# Side-chain chemistry in a minibinder against a DUF1905 protein

The target is a DUF1905 domain-containing protein from Hymenobacter; the sequence shown may be just one domain of it.

Target sequence: MESFQAEQKFEAVIEADSADGGLFVAVPFSVQEMYGTKGKLPVQTTLDGFPYRTTLAPLGDGHHGLPVPREVRRALGKTVGDTLRVALRHAPEVHVVTLPPDLAGALDAAPAARTFFETLPRPDQRDYVRWLDGAKTTEGRTQRLATTIQRLRNGQKRA

The site takes in the target's strand residues F50 to R53, the adjoining loop at D48 and G49, a helical stretch from R70 to L76, and further helical residues such as P101 and R122. The binder is an 81-residue minibinder with three helices.

Starting design: MSEERRAAYYRLLDEMEDFFAENREWFRNLDEAGAELLFELFEAGHAFDDGIEADDPRVEALKRQFLRLLDRMKELRRASQ

In silico complex, binder last:
């Protein structure tokens, strides 16, 4: 069985995107040839050893960039023109889960439910958030929130 | 919001950045659970920062989520000593 998650290591200079001024490093290989996509690619990285999960974004010329946002640059003590040592691998299970304030508040009030929620894989956490956000009325959302807390207390994912 | 309140919020984000800079070697040795928590902290920090910039009426909730995760990471650091 072959590994498709081989780690890639390279050095690259932090550049500014001419369109929006965001900072990034250019990926020095073809993401399409290596991973089969022209679009975004979720990755797990280290930047000078600092762990950082992100998504490679197409640059519009057939290449991809690895974004380096302000908080990461501040942690590294680096900026445009500086060199980063990058190690990265494809991480298809990297998911962003932002908790709505009402869910965060309800979880604060229900420690057992919060503990279980925090043990869930990110996709399962996202399923709850999406279900809550799919309610069409305030009353419907309130009912879904109550149901969410009840299910989490029972050790159940969204289904 | 007032400029004084905005500055106070930014100091909290600076606290996270100082914590990272003071503990770089420990961060290089995080296990998978620690790296997951760090990712969540980054996302909460982005949301809080965006909320400050936008004068978002939910900014206090974004602050609380950010600080909760920062405190959890600091607890993990203390437990590792």
């Amino acid at each position: 069985m072959e590994s498709f998650q081989a780690e890639q290591k390279f050095e690259a200079v932090i550049e500014a995107d001419s369109a929006d001024g965001g900072l990034f490093v250019a990926v020095p290989f073809s993401v399409q040839e290596m991973y089969g996509t022209k679009g975004k690619l979720p990755v797990q990285t280290t930047l000078d050893g600092f762990p950082y999960r992100t998504t490679l974004a197409p640059l519009g010329d057939g290449h991809h960039g690895l974004p380096v946002p302000r908080e990461v640059r501040r942690a590294l003590g680096k900026t445009v023109g500086d060199t980063l040592r990058v190690a990265l691998r494809h991480a298809p299970e990297v998911h962003v889960v932002t908790l709505p304030p009402d869910l965060a508040g309800a979880l604060d009030a229900a420690p057992a439910a919060r503990t279980f929620f925090e043990t869930l894989p990110r996709p399962d956490q996202r399923d709850y958030v999406r279900w809550l956000d799919g309610a069409k009325t305030t009353e419907g959302r309130t009912q879904r929130l109550a149901t969410t807390i009840q299910r989490l207390r029972n050790g159940q994912k969204r289904a | 919001m007032s400029e004084e309140r905005r500055a106070a919020y930014y100091r909290l984000l600076d606290e996270m950045e100082d914590f990272f800079a003071e503990n770089r070697e420990w961060f290089r040795n995080l296990d998978e659970a620690g790296a997951e928590l760090l990712f969540e902290l980054f996302e909460a920090g982005h949301a809080f920062d965006d909320g400050i910039e936008a004068d978002d009426p939910r900014v206090e909730a974004l602050k609380r989520q950010f600080l909760r995760l920062l405190d959890r990471m600091k607890e993990l650091r203390r437990a590792s000593q």

All structures and outcomes here are computed predictions, and none has been measured. Each mutant is made from, and compared with, the current lead, meaning the best design so far.

## 1. E36R

What happens when glutamate 36, in the binder's second helix, becomes arginine?

Result: The mutant is predicted to bind more weakly, and the starting design remains the current lead. E36 forms salt bridges with the target's R53 and R122, plus a backbone hydrogen bond to R122. With R36, the binder cannot be placed reliably, plausibly because a positive side chain now faces positive partners.

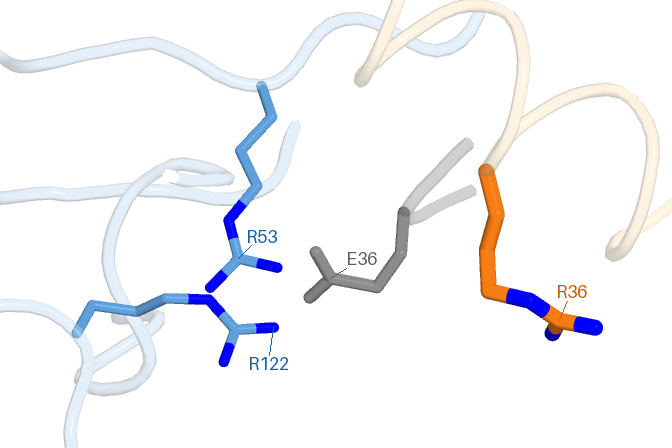
E36R beside target R53 and R122, with the old side chain in gray, the new one in orange and target residues in blue. In every panel, a dashed line is a polar contact in that particular model; the discussion ignores those that don't recur across predictions.

## 2. E43R

How does E43R, farther along helix 2, affect the complex?

Result: It is predicted to destabilize the complex and is dropped. E43 has no consistent target partner in the starting design, yet arginine leaves the binding mode uncertain. No lost contact explains this, though added positive charge may be unwelcome near an arginine-rich site.

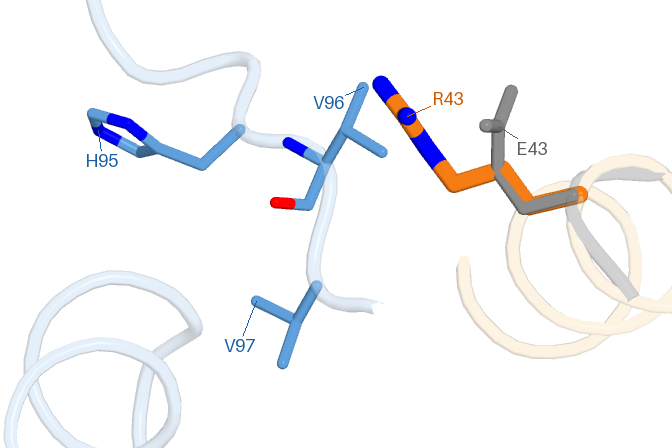
E43R laid onto the earlier design's pose, with target H95, V96 and V97.

## 3. F39W

Does a larger aromatic ring in helix 2, F39W, make a difference?

Result: Predicted binding is about the same, so F39 stays. Phenylalanine rests against the target's R53 and V96, while tryptophan meets R53, H95 and R122. The bigger ring seems to exchange one set of contacts for another of similar value.

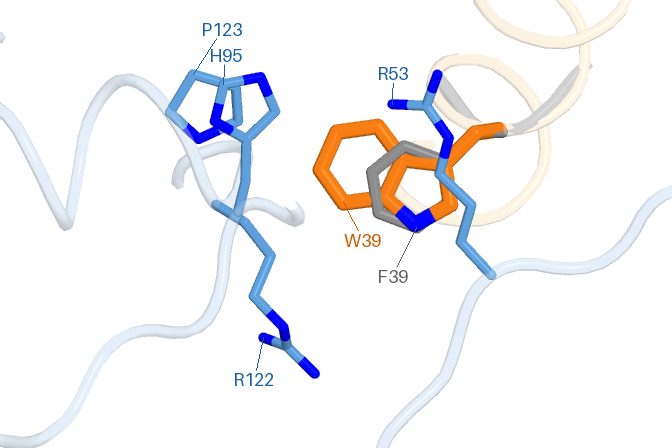
F39W with target R53, H95, R122 and P123, the old binder laid onto the new pose.

## 4. E36W

What does a bulky, neutral side chain do in helix 2, as E36W?

Result: Weaker binding is predicted, and the mutation is set aside. Tryptophan cannot reproduce glutamate's salt bridges to target R53 and R122, and no dependable arrangement of the complex emerges. Lost charge, added bulk or both could be responsible.

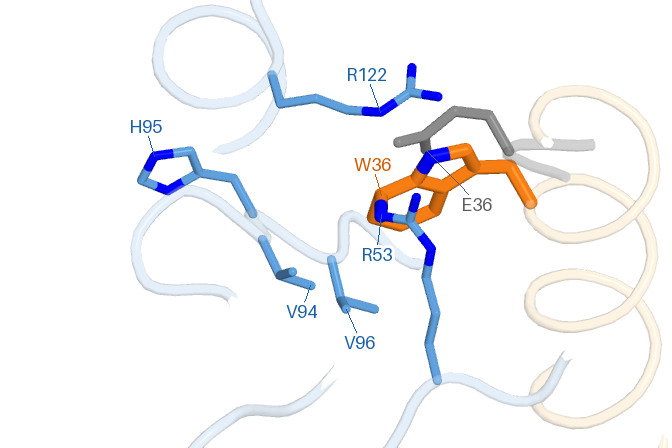
E36W among target R53, V94, H95, V96 and R122.

## 5. F42M

How does the binder fare when F42M replaces a rigid ring in helix 2 with a flexible chain?

Result: This mutant is predicted to bind far more tightly and becomes the current lead. F42 lies against the target's F50, E71 and V72; M42 keeps F50 and E71 but reaches Y52 instead of V72. Binder F39 also gains contact with target Q44, P51 and Y52, while binder E36 and E40 lose their salt bridges to R122. Methionine may let helix 2 settle more closely against the target strand, outweighing those losses.

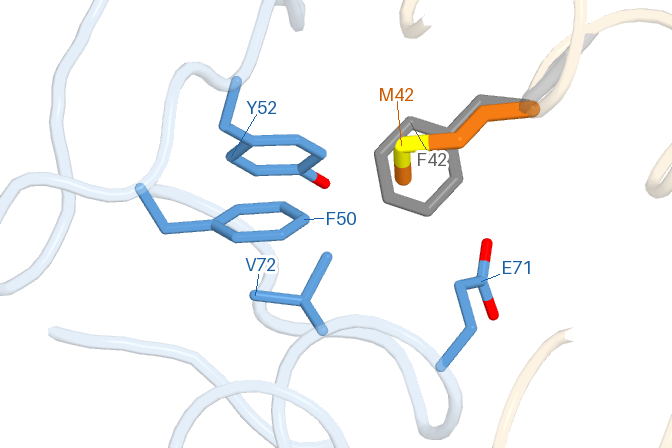
F42M with target F50, Y52, E71 and V72, the old binder laid onto the new pose.

## 6. R28S

What follows from shortening a side chain in helix 1 with R28S?

Result: The complex is predicted to be less stable, so R28 stays. Arginine hydrogen-bonds to the backbone of target D48 and leans on G49. Serine keeps only the G49 contact, probably being too short for the hydrogen bond. A restored salt bridge from binder E40 to target R122 does not make up the difference.

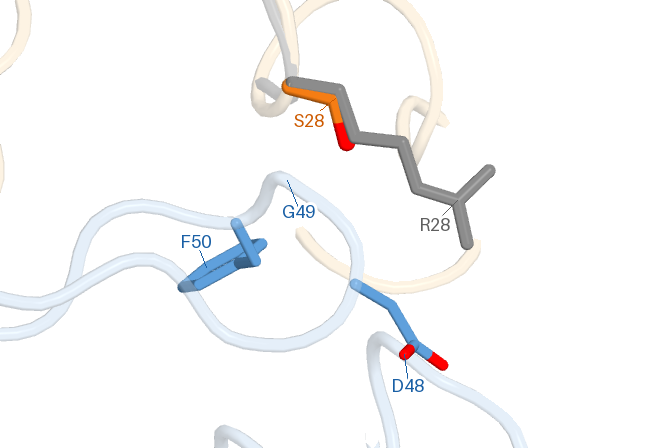
R28S with target D48, G49 and F50, the old binder laid onto the new pose.

## 7. A21E

Does adding an acid to helix 1 through A21E change anything?

Result: The mutant is predicted to bind about as well as the current lead and is not kept. A21 only grazes target R74 and A75, whereas E21 forms a salt bridge with R74. Binder E17 and D18 already pair with that arginine, which may leave little to gain.

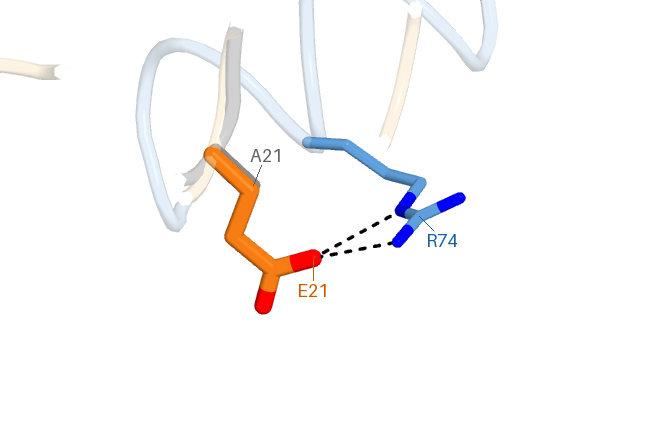
A21E beside target R74, the old binder laid onto the new pose.

## 8. R28E

What is the effect of the charge reversal R28E in helix 1?

Result: It is predicted to destabilize the complex greatly and is rejected. Glutamate still touches target G49 but loses the hydrogen bond to the D48 backbone. The binder shifts, its D18 losing a salt bridge to R74 and its R24 losing hydrogen bonds to the backbone of R74 and A75. Glutamate cannot donate a hydrogen bond as arginine does, and repulsion from D48 might explain why it costs more than serine.

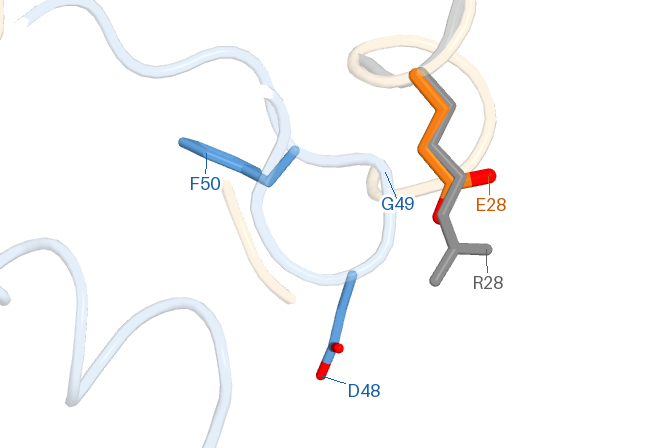
R28E with target D48, G49 and F50, the old binder laid onto the new pose.

## 9. D18T

How does the complex respond to D18T, a neutral, branched replacement in helix 1?

Result: Binding is predicted to be much weaker, and D18 is retained. Aspartate forms a salt bridge with target R74, which threonine scarcely reaches. This charge pair appears important, although threonine's poor fit to helices could contribute.

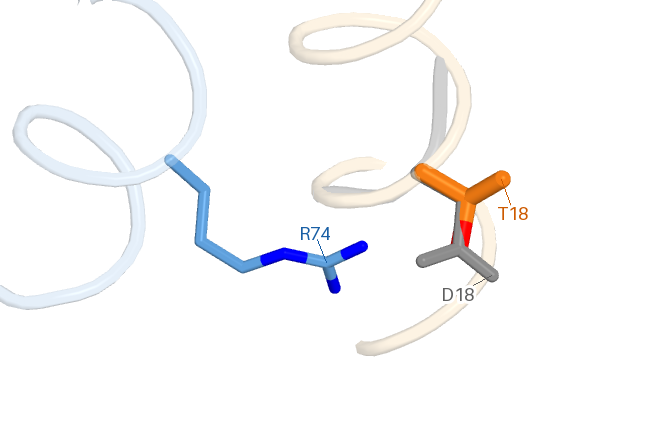
D18T beside target R74, the old binder laid onto the new pose.

## 10. F27I

What comes of trading an aromatic ring for a branched aliphatic chain in helix 1, F27I?

Result: The mutation is predicted to stabilize the complex and joins F42M in the current lead. F27 contacts target F50, while I27 fits against both F50 and P51. Elsewhere, salt bridges form from binder E40 to R122 and from binder E43 to R53. The binder also gives up packing from F20 to A75 and from A35 to P51, along with R24's hydrogen bond to the R74 backbone. Isoleucine may suit this nonpolar patch better, though the accompanying changes could share in the effect.

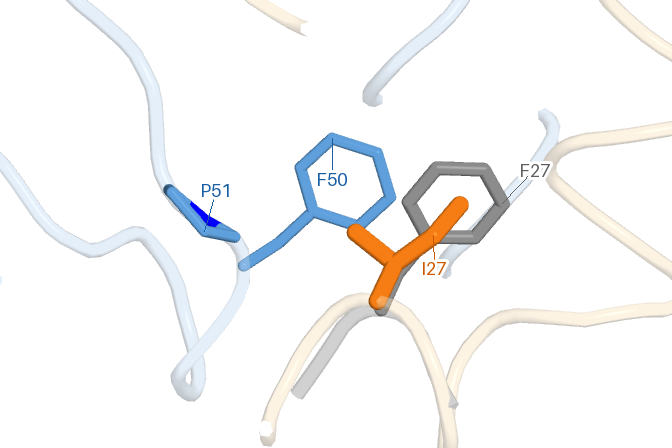
F27I with target F50 and P51, the old binder laid onto the new pose.

## 11. E36K

How does lysine perform in helix 2, as E36K?

Result: The mutant is predicted to bind far more weakly and is discarded. In the current lead, E36 pairs with target R53 and R122; with lysine, the binder finds no convincing position. As with arginine, repulsion between like charges is a likely cause.

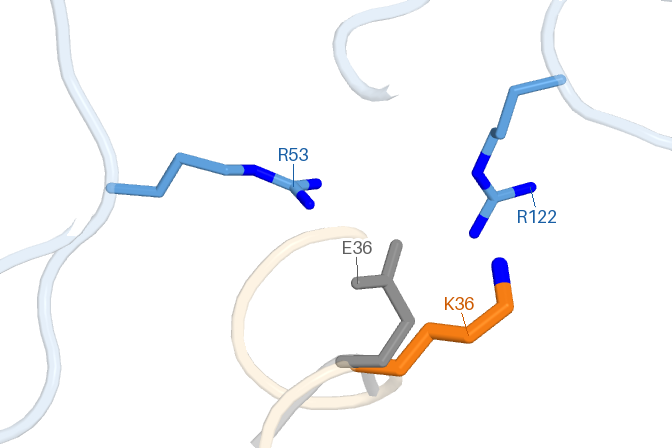
E36K laid onto the earlier design's pose, with target R53 and R122.

## 12. R58M

What does R58M, which removes a charge from a binder loop, do?

Result: Predicted stability hardly changes, and R58 stays. Arginine touches target P101 but sits near the similarly charged R141. Methionine preserves the P101 contact without that charge, so the apparent repulsion probably costs little.

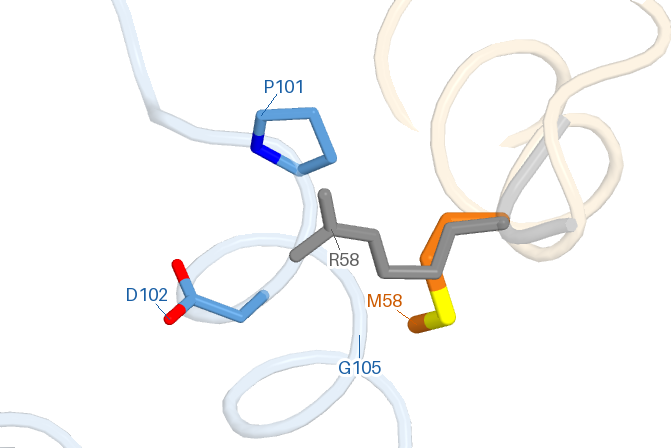
R58M near target P101, D102 and G105.

## 13. E36L

What happens with E36L, which puts a helix-friendly hydrophobic residue in helix 2?

Result: A large destabilization is predicted, so the current lead stands. Leucine merely brushes target V94 and R122 in place of glutamate's salt bridges to R53 and R122. Binder E43 also loses its pairing with R53 and binder E17 its packing against R70, while binder Q65 gains contact with L99. Since leucine is uncharged, losing the acid seems damaging even without added repulsion.

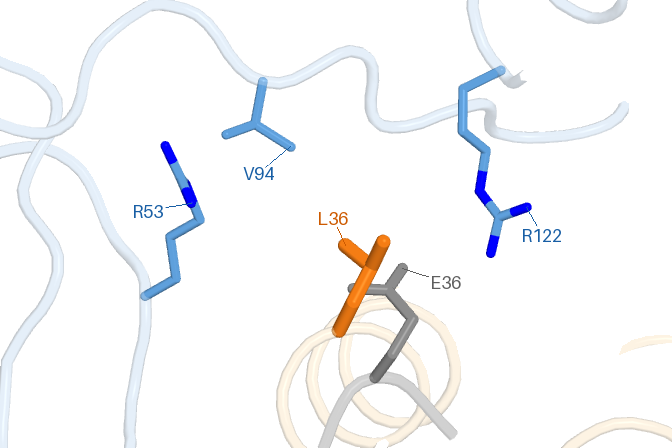
E36L with target R53, V94 and R122.

## 14. M16E

How does swapping methionine for an acid in helix 1, M16E, turn out?

Result: The predicted effect is roughly neutral, and the mutation is not carried forward. M16 lies against target E71, and E16 puts a like charge near it. The contacts do not explain the tolerance, though the target's nearby R70 and R74 might offset the repulsion.

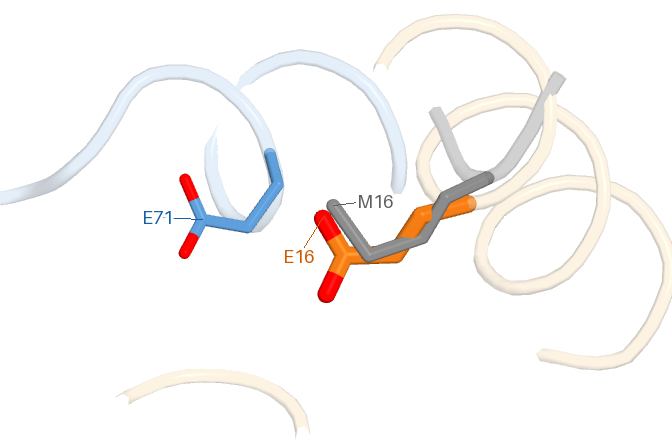
M16E beside target E71.

## 15. E40A

Does trimming a helix 2 glutamate with E40A matter?

Result: Binding is predicted to be essentially unchanged, and E40 remains. Alanine gives up the salt bridge to target R122 and has no lasting contact of its own. Binder E43 picks up R122, however, suggesting that a neighboring acid can cover the loss.

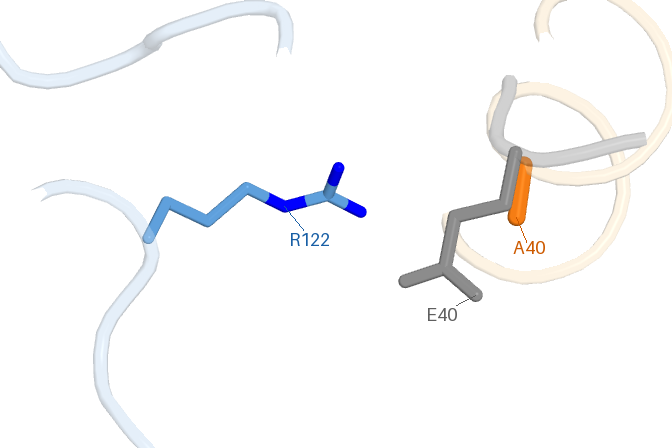
E40A beside target R122.

## 16. F20K

What is the outcome of F20K, an aromatic-to-charged mutation in helix 1?

Result: The mutant is predicted to bind much more weakly and is dropped. F20 nestles against target F50 and E71, whereas the lysine mutant cannot be positioned with confidence. Lysine could in principle pair with E71, but it probably sacrifices ring packing and brings a charge into a partly nonpolar area.

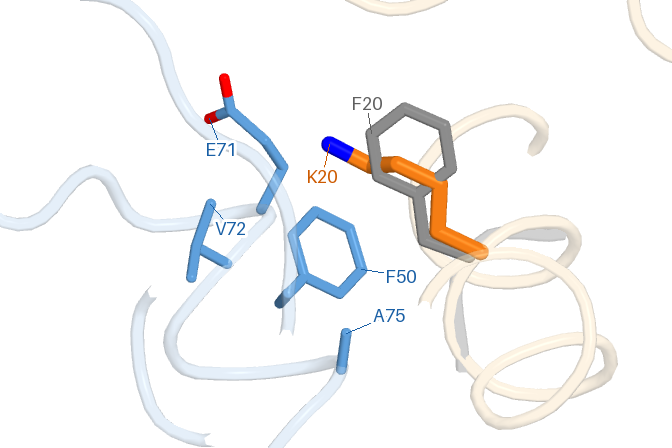
F20K laid onto the earlier design's pose, with target F50, E71, V72 and A75.

## 17. F39L

How does a smaller hydrophobic side chain in helix 2, F39L, compare?

Result: It is predicted to destabilize the complex severely, so F39 is kept. Phenylalanine spans target Q44, P51, Y52 and R53, and leucine retains all but Q44. New packing from binder A35 to P51, and from binder L38 and M42 to F50, does not compensate. Tryptophan's tolerance in the starting design suggests that a broad aromatic face is what counts here.

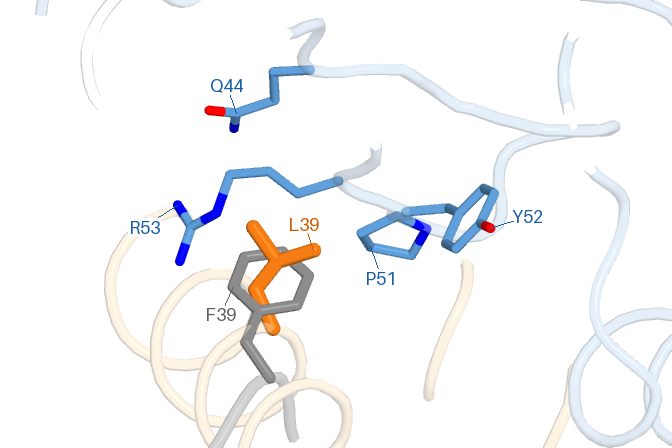
F39L with target Q44, P51, Y52 and R53.

## 18. R24V

What happens when R24V replaces a long, charged side chain in helix 1 with a short, nonpolar one?

Result: The mutant is predicted to bind more tightly and takes over as the current lead. R24 hydrogen-bonds to the backbone of target A75, while V24 packs directly against that alanine. A compact hydrophobic contact may be worth more here than a hydrogen bond that requires pinning down a flexible, well-hydrated arginine.

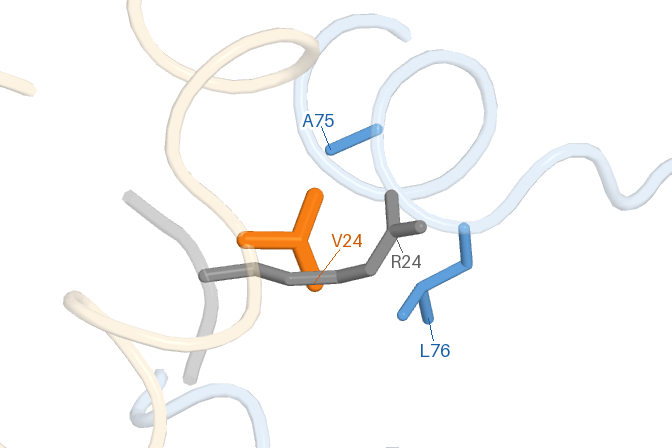
R24V with target A75 and L76.

## 19. E43P

What does introducing proline into helix 2, E43P, do to the complex?

Result: Predicted binding stays about level, and the mutation is not adopted. E43's salt bridge to target R53 disappears, and proline makes no persistent contact. Proline usually strains a helix, and the contacts do not show why it is tolerated. The acid appears dispensable, so the E43R penalty more likely comes from adding arginine than from removing glutamate.

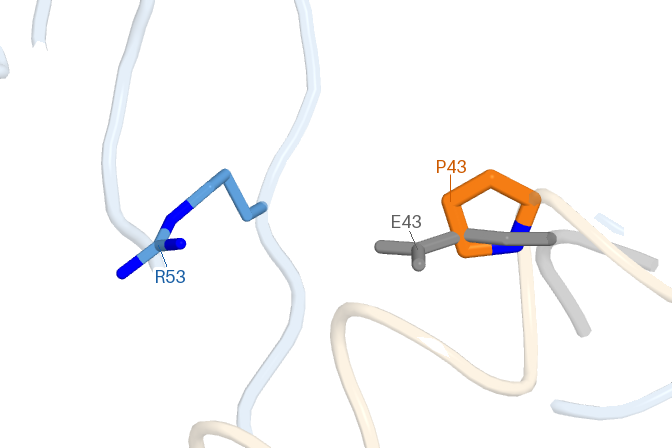
E43P beside target R53.

## The best design and what the target wants

The best design overall combines F42M, F27I and R24V. It is predicted to bind far more tightly than the starting design, with a confidently modelled interface.

Final sequence: MSEERRAAYYRLLDEMEDFFAENVEWIRNLDEAGAELLFELMEAGHAFDDGIEADDPRVEALKRQFLRLLDRMKELRRASQ

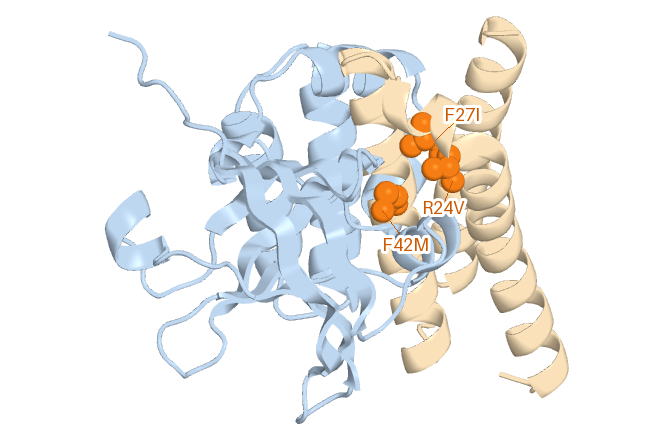
The whole final complex, with the target in pale blue, the binder in pale orange and side chains that differ from the start as orange spheres.

The predictions favor a hydrophobic center matched in shape to the target's strand and neighboring helix. On the binder, that means an aromatic ring at 39 across target Q44 and P51 to R53, phenylalanine at 20 against F50 and E71, and flexible methionine at 42 against Y52 and E71. Branched aliphatic side chains suit binder position 27, over F50 and P51, and position 24, over A75.

Around this center, they favor acids at binder position 36, facing target R53 and R122, and at 18, facing R74, together with arginine at 28 to reach the D48 backbone. Binder E17 and R68 also form salt bridges, but no mutant tests their worth. Binder positions 16, 21, 40 and 58 each tolerate the one replacement tried, so making or breaking a charge interaction does not always alter predicted binding.

The changes to avoid in the binder, according to the predictions, are positive charge at 20, 36 or 43, hydrophobic replacements at 36, threonine at 18, serine or glutamate at 28, and leucine in place of the ring at 39.